What a nanobody needs to hold Hsp20: questions and answers

The target is heat shock protein Hsp20 from Desulfobulbaceae, and the sequence shown may be one domain of it.

Target sequence: MDERSKRILLEKGMNRMARELGRRGINPMAGAWSVPTDIFETDQEFVVCLELAGVDPTAIQVIAEETRLTVSGERKYNFPAEVRRVHQLEIERGHFEKRISLPWPIDVAAAGTEFRQGFLVITMPKQRRRVTIPVSAG

Starting nanobody, numbered sequentially along the chain as shown: QVQLQESGGGLVQPGGSLRLSCIASGRTSSIYRMGWFRQVPGKERTFVSGIDWSLNVKYYVNSVKGRFTISRDRAKNTVYLQMNSLKPEDTAVYYCAAIGRETRKTYWGQGTQVTVSS

This is the structural model for those sequences.
């Protein structure tokens, strides 16, 4: 393996290694790559779309709470066998964790999830507005 | 079509732990999501936690996050709720629920009592 390939691997490996060491208790959850994410809001719901191509959907962990969504997992380092040279590495791999704060509480029980074509789509209806005086108490 | 049987309820002191289990039977291939609700007498049944059946997506209300952990064993058609750091406010009848994929109908268990008191 030539020096250019070693440099590319070191630049990527060193960032990943620092993240993994932080994860193992040297530095708590210090390193995870950031999943490209779109967040949409309609009058009735939030829709979160995360680009997770190449991730095993059964290994993705999603934790949905009333004002927060946490998505975590790992995109594995699946390099080809017997790599002689590396010319470019841009695809983020390794552990990921995305934390999304929502500006309005959601109805967690009614949330829906779908993994399709490498995208994780999470649809979260807003909690119904509080009714302060909806019906005069009889 | 789907039948649910809960177990694991009981009496525990504040700060204690319980593990609820719920076994699904019948047309379990149609299950989209399973979870737990709880009900205090005189109040409506409220959602606690849920888990999607094929995806590893877990849902928690804020009052239990960090204390309760939901999990599943798909081979055994079973969902679990590990309840740690229990508080008197957690006292309720806990119902297992399953949501069918096609009908979106909710199936209910009979409930199991959880009592947290000194």
């Amino acid at each position: 393996m030539d020096e250019r390939s070693k440099r590319i691997l070191l630049e990527k490996g060193m960032n990943r290694m620092a993240r993994e060491l932080g994860r193992r208790g040297i530095n708590p959850m210090a390193g995870a790559w950031s999943v490209p994410t779109d967040i949409f809001e309609t009058d009735q719901e939030f829709v979160v779309c995360l680009e997770l191509a190449g991730v095993d959907p059964t290994a993705i962990q999603v934790i949905a709470e009333e004002t927060r969504l946490t998505v975590s997992g790992e995109r594995k380092y699946n390099f080809p066998a017997e790599v002689r040279r590396v010319h470019q590495l841009e695809i983020e791999r390794g552990h990921f964790e995305k934390r999304i704060s929502l500006p309005w509480p959601i109805d967690v029980a009614a949330a829906g999830t779908e993994f399709r074509q490498g995208f994780l789509v999470i649809t979260m209806p807003k909690q119904r507005r509080r009714v302060t005086i909806p019906v005069s108490a009889g | 079509q789907v039948q649910l049987q809960e177990s694991g309820g009981g009496l525990v002191q504040p700060g204690g732990s319980l593990r609820l289990s719920c076994i699904a039977s019948g047309r379990t291939s149609s299950i989209y999501r399973m979870g737990w609700f709880r009900q205090v007498p005189g109040k409506e049944r409220t959602f606690v936690s849920g888990i999607d059946w094929s995806l590893n997506v877990k849902y928690y209300v804020n009052s239990v996050k960090g204390r309760f952990t939901i999990s599943r064993d798909r081979a055994k058609n079973t969902v679990y709720l590990q309840m740690n750091s229990l508080k008197p406010e957690d006292t309720a009848v806990y119902y297992c629920a399953a949501i069918g994929r096609e009908t979106r109908k909710t199936y209910w268990g009979q409930g199991t009592q959880v009592t947290v008191s000194s």

Every structure and every binding effect described here is computed, not measured in a laboratory.

Q: Leu55 sits in CDR2 of the binder. What happens if its side chain is cut back to a single methyl group, p.Leu55Ala?

A: Predicted binding is reduced. In the starting design, Leu55 packs against Pro57, Thr113, Glu114 and Phe115 of the target. Ala55 keeps no steady contact with any of them, and the hydrogen bond from the binder's Asp52 to the target's Thr113 disappears as well. A likely reason is size: alanine is nonpolar like leucine, but too small to fill the same space. The starting design remains the best design so far.

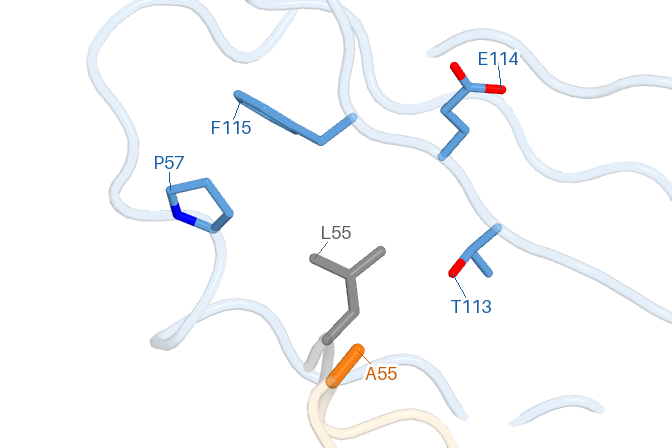
Binder mutation p.Leu55Ala near target residues Pro57, Thr113, Glu114 and Phe115, with the old side chain in gray, the new one in orange and the target's residues in blue. In every panel, a dashed line is a polar contact in that particular model; a bond that most other predictions lack is treated as absent in the text.

Q: Tyr59 is also in CDR2. Can a small, branched, nonpolar residue take its place, as in p.Tyr59Val?

A: This variant is predicted to bind much more weakly. Tyr59 packs on the target's Ala64, Val108 and Ala111, a largely nonpolar patch. With Val59 the model no longer settles on a trustworthy pose, so there are no new contacts to read. Valine is nonpolar too, so the loss probably reflects the missing bulk of the aromatic ring. Tyr59 stays.

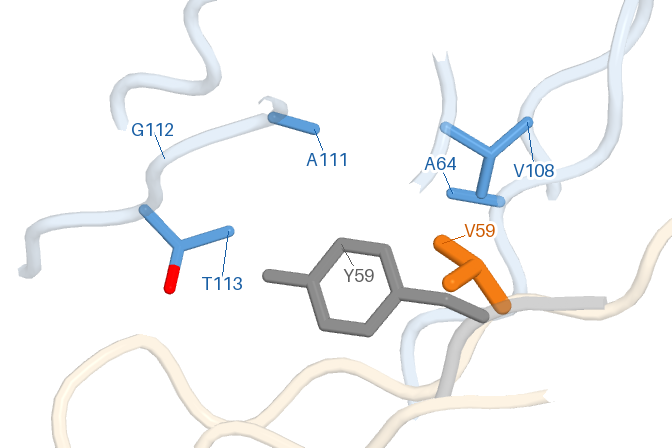
Binder mutation p.Tyr59Val, laid onto the earlier design's pose, near target residues Ala64, Val108, Ala111, Gly112 and Thr113.

Q: Back at position 55, what does a larger, aromatic side chain do, in p.Leu55Tyr?

A: It ranks worse than the best design so far, which still carries Leu55. Of the four target residues that leucine packs on, Tyr55 keeps only Pro57; Thr113, Glu114 and Phe115 are lost. Tyrosine is bigger than leucine but also rigid and partly polar, and it seems not to fit where the leucine does. Added size alone is no help here.

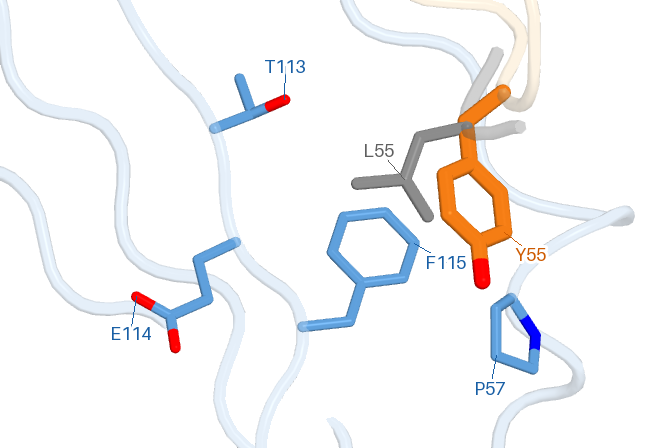
Binder mutation p.Leu55Tyr near target residues Pro57, Thr113, Glu114 and Phe115.

Q: Lys105 lies in CDR3. What follows from reversing its charge, with p.Lys105Glu?

A: Predicted binding is improved, and Glu105 is carried forward in the new best design so far. The contacts do not say why: neither Lys105 nor Glu105 has a steady contact with the target. The swap replaces a positive charge with a negative one, but how that helps is left open by the model.

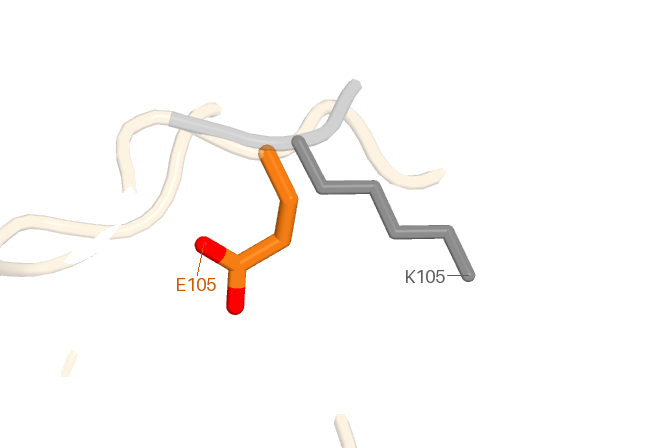
Binder mutation p.Lys105Glu, with no target residue close enough to be drawn.

Q: What if three positions change together, one in CDR1 and two in CDR2: p.Arg33Trp/p.Leu55Ser/p.Tyr59Trp?

A: The triple variant ranks far worse. Before the change, the side chain of Arg33 hydrogen-bonds to the backbone of the target's Ala109 and Ala111, Leu55 packs on Pro57, Thr113 and Glu114, and Tyr59 packs on Ala64, Val108 and Ala111. Afterwards the model offers no reliable pose. One plausible contribution is that tryptophan lacks arginine's charge and most of its hydrogen-bonding capacity, but the three mutations cannot be told apart here. All three original residues are kept.

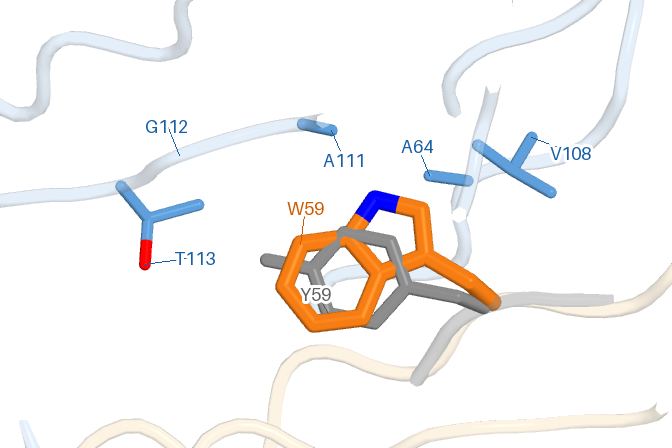
Binder mutation p.Tyr59Trp, one of the three, laid onto the earlier design's pose near target residues Ala64, Val108, Ala111, Gly112 and Thr113.

Q: Would a residue closer to leucine in character serve at position 55, as in p.Leu55Val?

A: Much weaker binding is predicted. Leu55 packs on the target's Pro57, Thr113 and Glu114, whereas Val55 makes only a slight contact with Thr113. Valine is nonpolar but shorter, so reach is the probable difficulty. The contacts do not explain why the drop is steeper than with alanine, which was tried before Glu105 was in place. Leu55 remains.

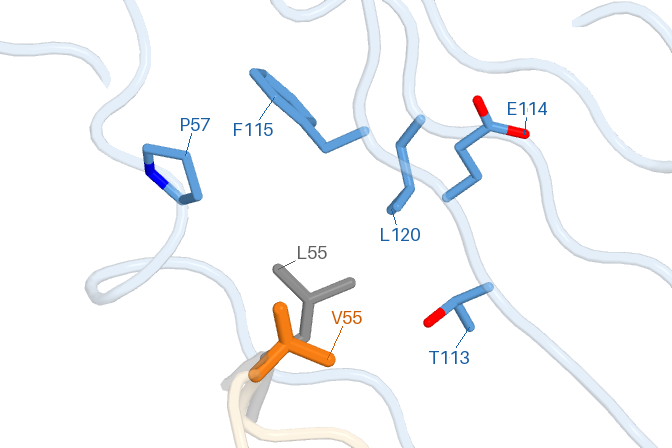
Binder mutation p.Leu55Val near target residues Pro57, Thr113, Glu114, Phe115 and Leu120.

Q: Another triple touches CDR1 and CDR2: p.Arg33Val/p.Leu55Arg/p.Asn56Phe. How does moving the charge from position 33 to position 55 turn out, with an aromatic ring next door?

A: Predicted binding is greatly reduced, and the best design so far is unchanged. Arg33 had been hydrogen-bonding to the backbone of the target's Ala109 and Ala111, Leu55 had been packing on Pro57, Thr113 and Glu114, and Asn56 had been pairing backbone to backbone with Val62. No dependable pose replaces these. Valine cannot make arginine's side-chain hydrogen bonds, which may be part of the trouble, though the share of each mutation is unknown.

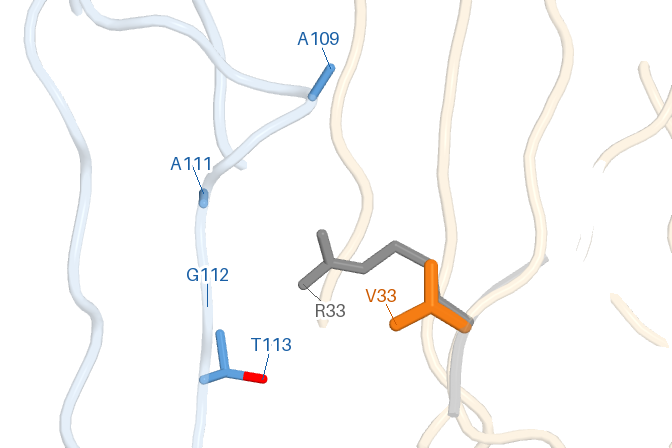
Binder mutation p.Arg33Val, one of the three, laid onto the earlier design's pose near target residues Ala109, Ala111, Gly112 and Thr113.

Q: Suppose Arg33 is changed alone, to a residue that is still polar: p.Arg33His?

A: The variant is predicted to bind far more weakly. This time position 33 is isolated, so the loss belongs to it. Arg33 reaches the backbone of the target's Ala109 and Ala111 through side-chain hydrogen bonds, and with His33 the model finds no convincing pose. Histidine can hydrogen-bond too, but it is shorter and less reliably charged, which may be why it is no substitute. Arg33 stays.

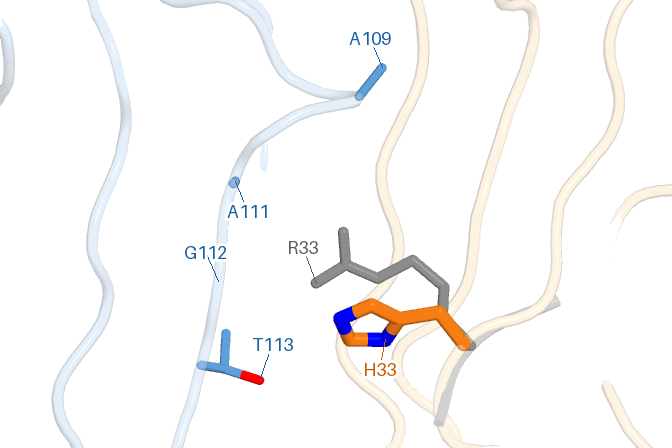
Binder mutation p.Arg33His, laid onto the earlier design's pose near target residues Ala109, Ala111, Gly112 and Thr113.

Q: Three CDR2 positions now become more hydrophobic or bulkier at once: p.Asp52Leu/p.Val57Tyr/p.Lys58Leu. Does the interface accept that?

A: It ranks far worse than the best design so far, which is kept. Asp52 hydrogen-bonds to the target's Thr113, Val57 packs on Val62 and Thr113, and Lys58 pairs through its backbone with Val62 and Ala64. The changed design has no pose worth trusting. Leucine has no polar group with which to keep the bond to Thr113, a possible factor, but the triple does not show which mutation does the harm.

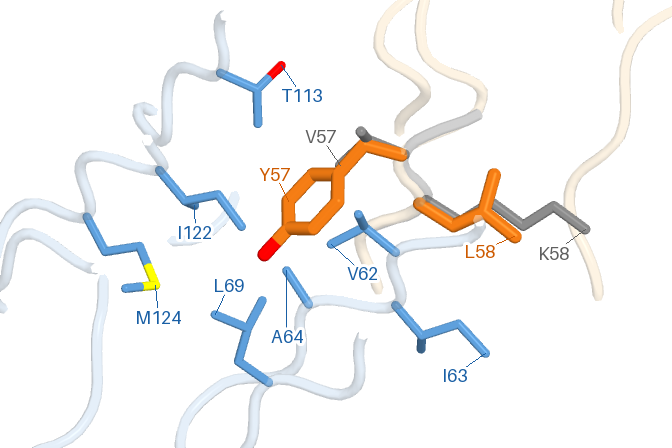
Binder mutations p.Val57Tyr and p.Lys58Leu, two of the three, laid onto the earlier design's pose near target residues Val62, Ile63, Ala64, Leu69, Thr113, Ile122 and Met124.

Q: And p.Lys58Leu by itself?

A: Predicted binding is improved, and Leu58 joins Glu105 in the new best design so far. The backbone hydrogen bonds from position 58 to the target's Val62 and Ala64 are the same before and after. Since these bonds do not depend on the side chain, the swap can leave them intact; the listed contacts do not show where the gain comes from. The result also suggests that Leu58 alone is not what spoils the preceding triple.

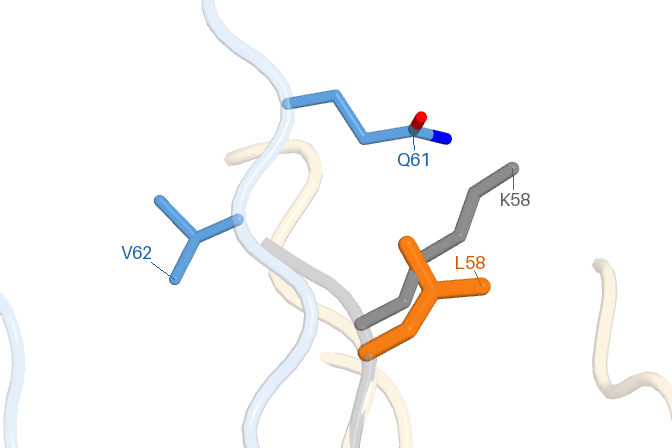
Binder mutation p.Lys58Leu near target residues Gln61 and Val62.

Q: What comes of p.Thr28Ile/p.Asp52Glu/p.Ser54Asn, one mutation in CDR1 and two in CDR2?

A: This variant ranks better and becomes the best design so far, with all three mutations carried forward. Asp52 had only a faint contact with the target's Thr113, while Glu52 hydrogen-bonds to it. Asn54 gains a slight touch on Thr58, and residue 28 has no steady contact either way. Elsewhere, Arg33 adds a hydrogen bond to the backbone of Val108 and packs on Ala109, while the binder's Asn62 loses one to the backbone of Glu66. Glutamate keeps aspartate's charge on a longer side chain, which may help it reach Thr113, but the gain belongs to the three together.

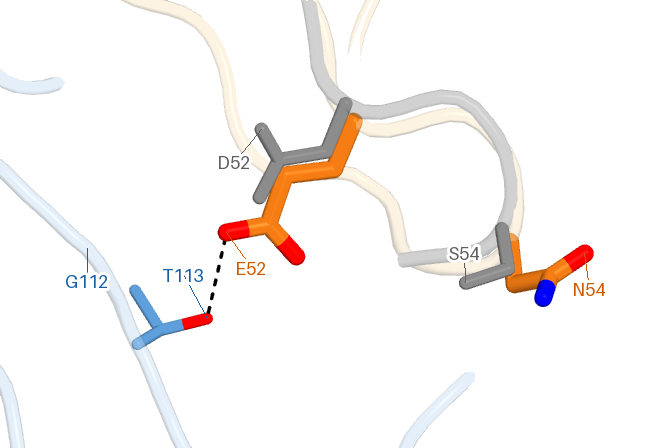
Binder mutations p.Asp52Glu and p.Ser54Asn, two of the three, near target residues Gly112 and Thr113.

Q: How does the design respond to p.Tyr32Asp/p.Asn56Glu/p.Val57Ile, which brings two acids and one slightly larger nonpolar residue?

A: Far weaker binding is predicted, so none of the three is adopted. Tyr32, in CDR1, hydrogen-bonds to the backbone of the target's Thr113. In CDR2, Asn56 packs on Gln61 and pairs backbone to backbone with Val62, and Val57 packs on Val62 and Thr113. The model loses its confident pose. Aspartate is much smaller than tyrosine and may not reach as far, yet blame cannot be divided among the three.

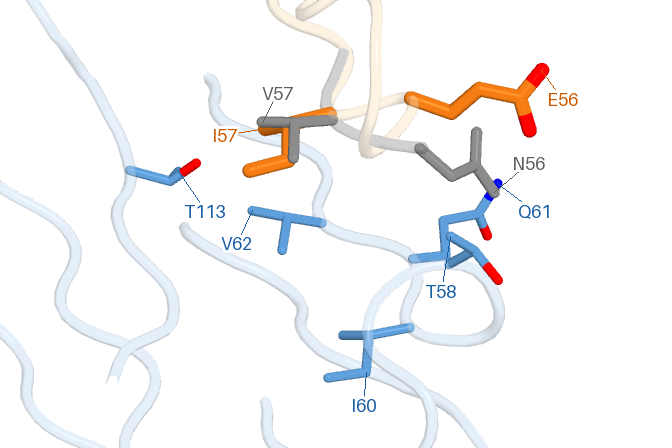
Binder mutations p.Val57Ile and p.Asn56Glu, two of the three, laid onto the earlier design's pose near target residues Thr58, Ile60, Gln61, Val62 and Thr113.

Q: What if CDR2 turns more polar at three places, with p.Leu55His/p.Leu58Asn/p.Tyr59Asp?

A: The outcome is a large drop in predicted binding. Leu55 packs on the target's Pro57, Leu58 pairs through its backbone with Val62 and Ala64, and Tyr59 packs on Ala64 and Ala111. No credible pose survives the triple. Polar or charged side chains probably suit these nonpolar neighbours poorly, though the mutations are not separated. The best design so far stands.

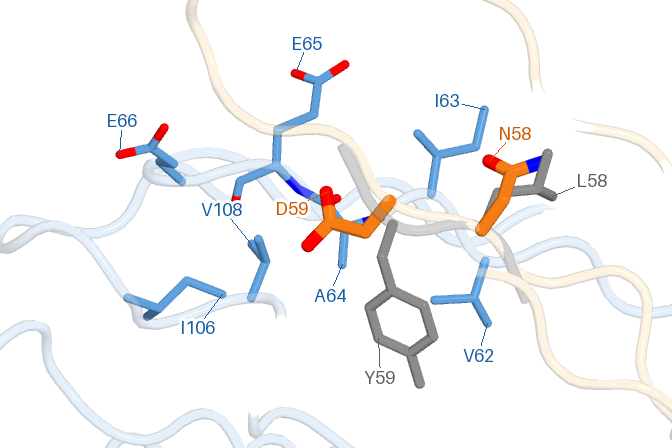
Binder mutations p.Tyr59Asp and p.Leu58Asn, two of the three, laid onto the earlier design's pose near target residues Val62, Ile63, Ala64, Glu65, Glu66, Ile106 and Val108.

Q: Asn54 is a recent arrival in CDR2. Does p.Asn54His change anything?

A: Predicted binding is essentially unchanged, and Asn54 is retained. Both residues touch the target's Thr58 only lightly. The hydrogen bond from Tyr32 to the backbone of Thr113 is lost, without a visible effect on the ranking. With so little contact at position 54, one polar side chain may do about as well as another.

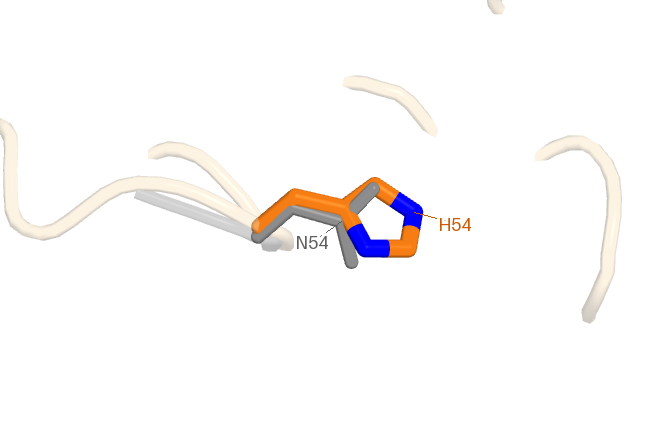
Binder mutation p.Asn54His, with no target residue close enough to be drawn.

Q: Finally for position 33, can a purely nonpolar aromatic residue do the work, in p.Arg33Phe?

A: It is predicted to bind much more weakly, and Arg33 is kept. In the best design so far, Arg33 hydrogen-bonds to the backbone of the target's Val108, Ala109 and Ala111 and packs on Ala109. Phe33 leaves the model without a firm pose. Phenylalanine could pack but cannot form side-chain hydrogen bonds of this kind, which is the likely shortfall.

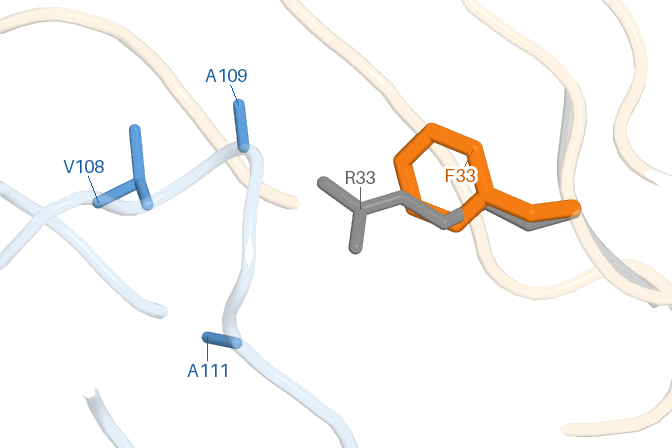
Binder mutation p.Arg33Phe, laid onto the earlier design's pose near target residues Val108, Ala109 and Ala111.

The overall best design therefore carries p.Thr28Ile/p.Asp52Glu/p.Ser54Asn/p.Lys58Leu/p.Lys105Glu, and it ranks far better than the starting design in prediction.

Final nanobody sequence: QVQLQESGGGLVQPGGSLRLSCIASGRISSIYRMGWFRQVPGKERTFVSGIEWNLNVLYYVNSVKGRFTISRDRAKNTVYLQMNSLKPEDTAVYYCAAIGRETRETYWGQGTQVTVSS

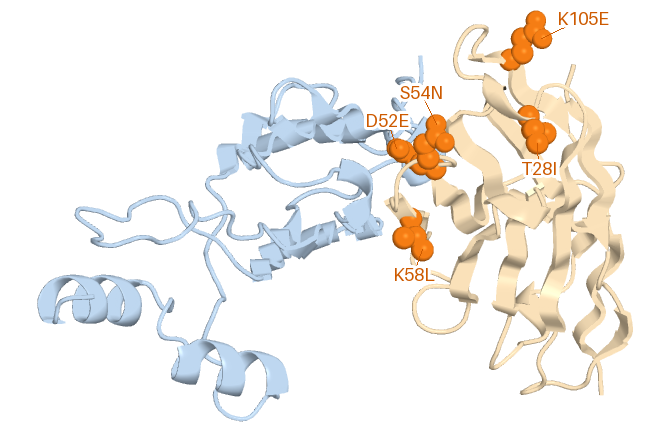
The whole final complex, with the target in pale blue, the binder in pale orange and the side chains that differ from the start as orange spheres.

What, then, does this target want from a binder? The predictions favor arginine at position 33, where a long, charged side chain hydrogen-bonds to the backbone around the target's Val108, Ala109 and Ala111; histidine and phenylalanine each fail there alone. They favor leucine at 55, against Pro57, since alanine, valine and tyrosine all rank worse. They favor tyrosine at 59, on Ala64 and Ala111; valine fails alone, while tryptophan and aspartate fail only in company, so the case against those two is less certain.

An acid at 52 suits Thr113, and glutamate appears in the better design, though its own share is untested. Leucine at 58 is favored while the backbone pairing with Val62 and Ala64 holds. Glutamate at 105 helps for reasons the contacts do not reveal, and position 54 is tolerant of asparagine or histidine. Tyr32, Asn56 and Val57 are best left alone for now, because changes there fail only in groups. Phe47, Tyr60, Asn62 and Lys65, the last in a salt bridge with the target's Glu65, also contact the target but are never varied, so keeping them is the cautious choice. Above all, the predictions advise against giving up the side-chain hydrogen bonds of Arg33, or the nonpolar fit of Leu55 and the aromatic bulk of Tyr59.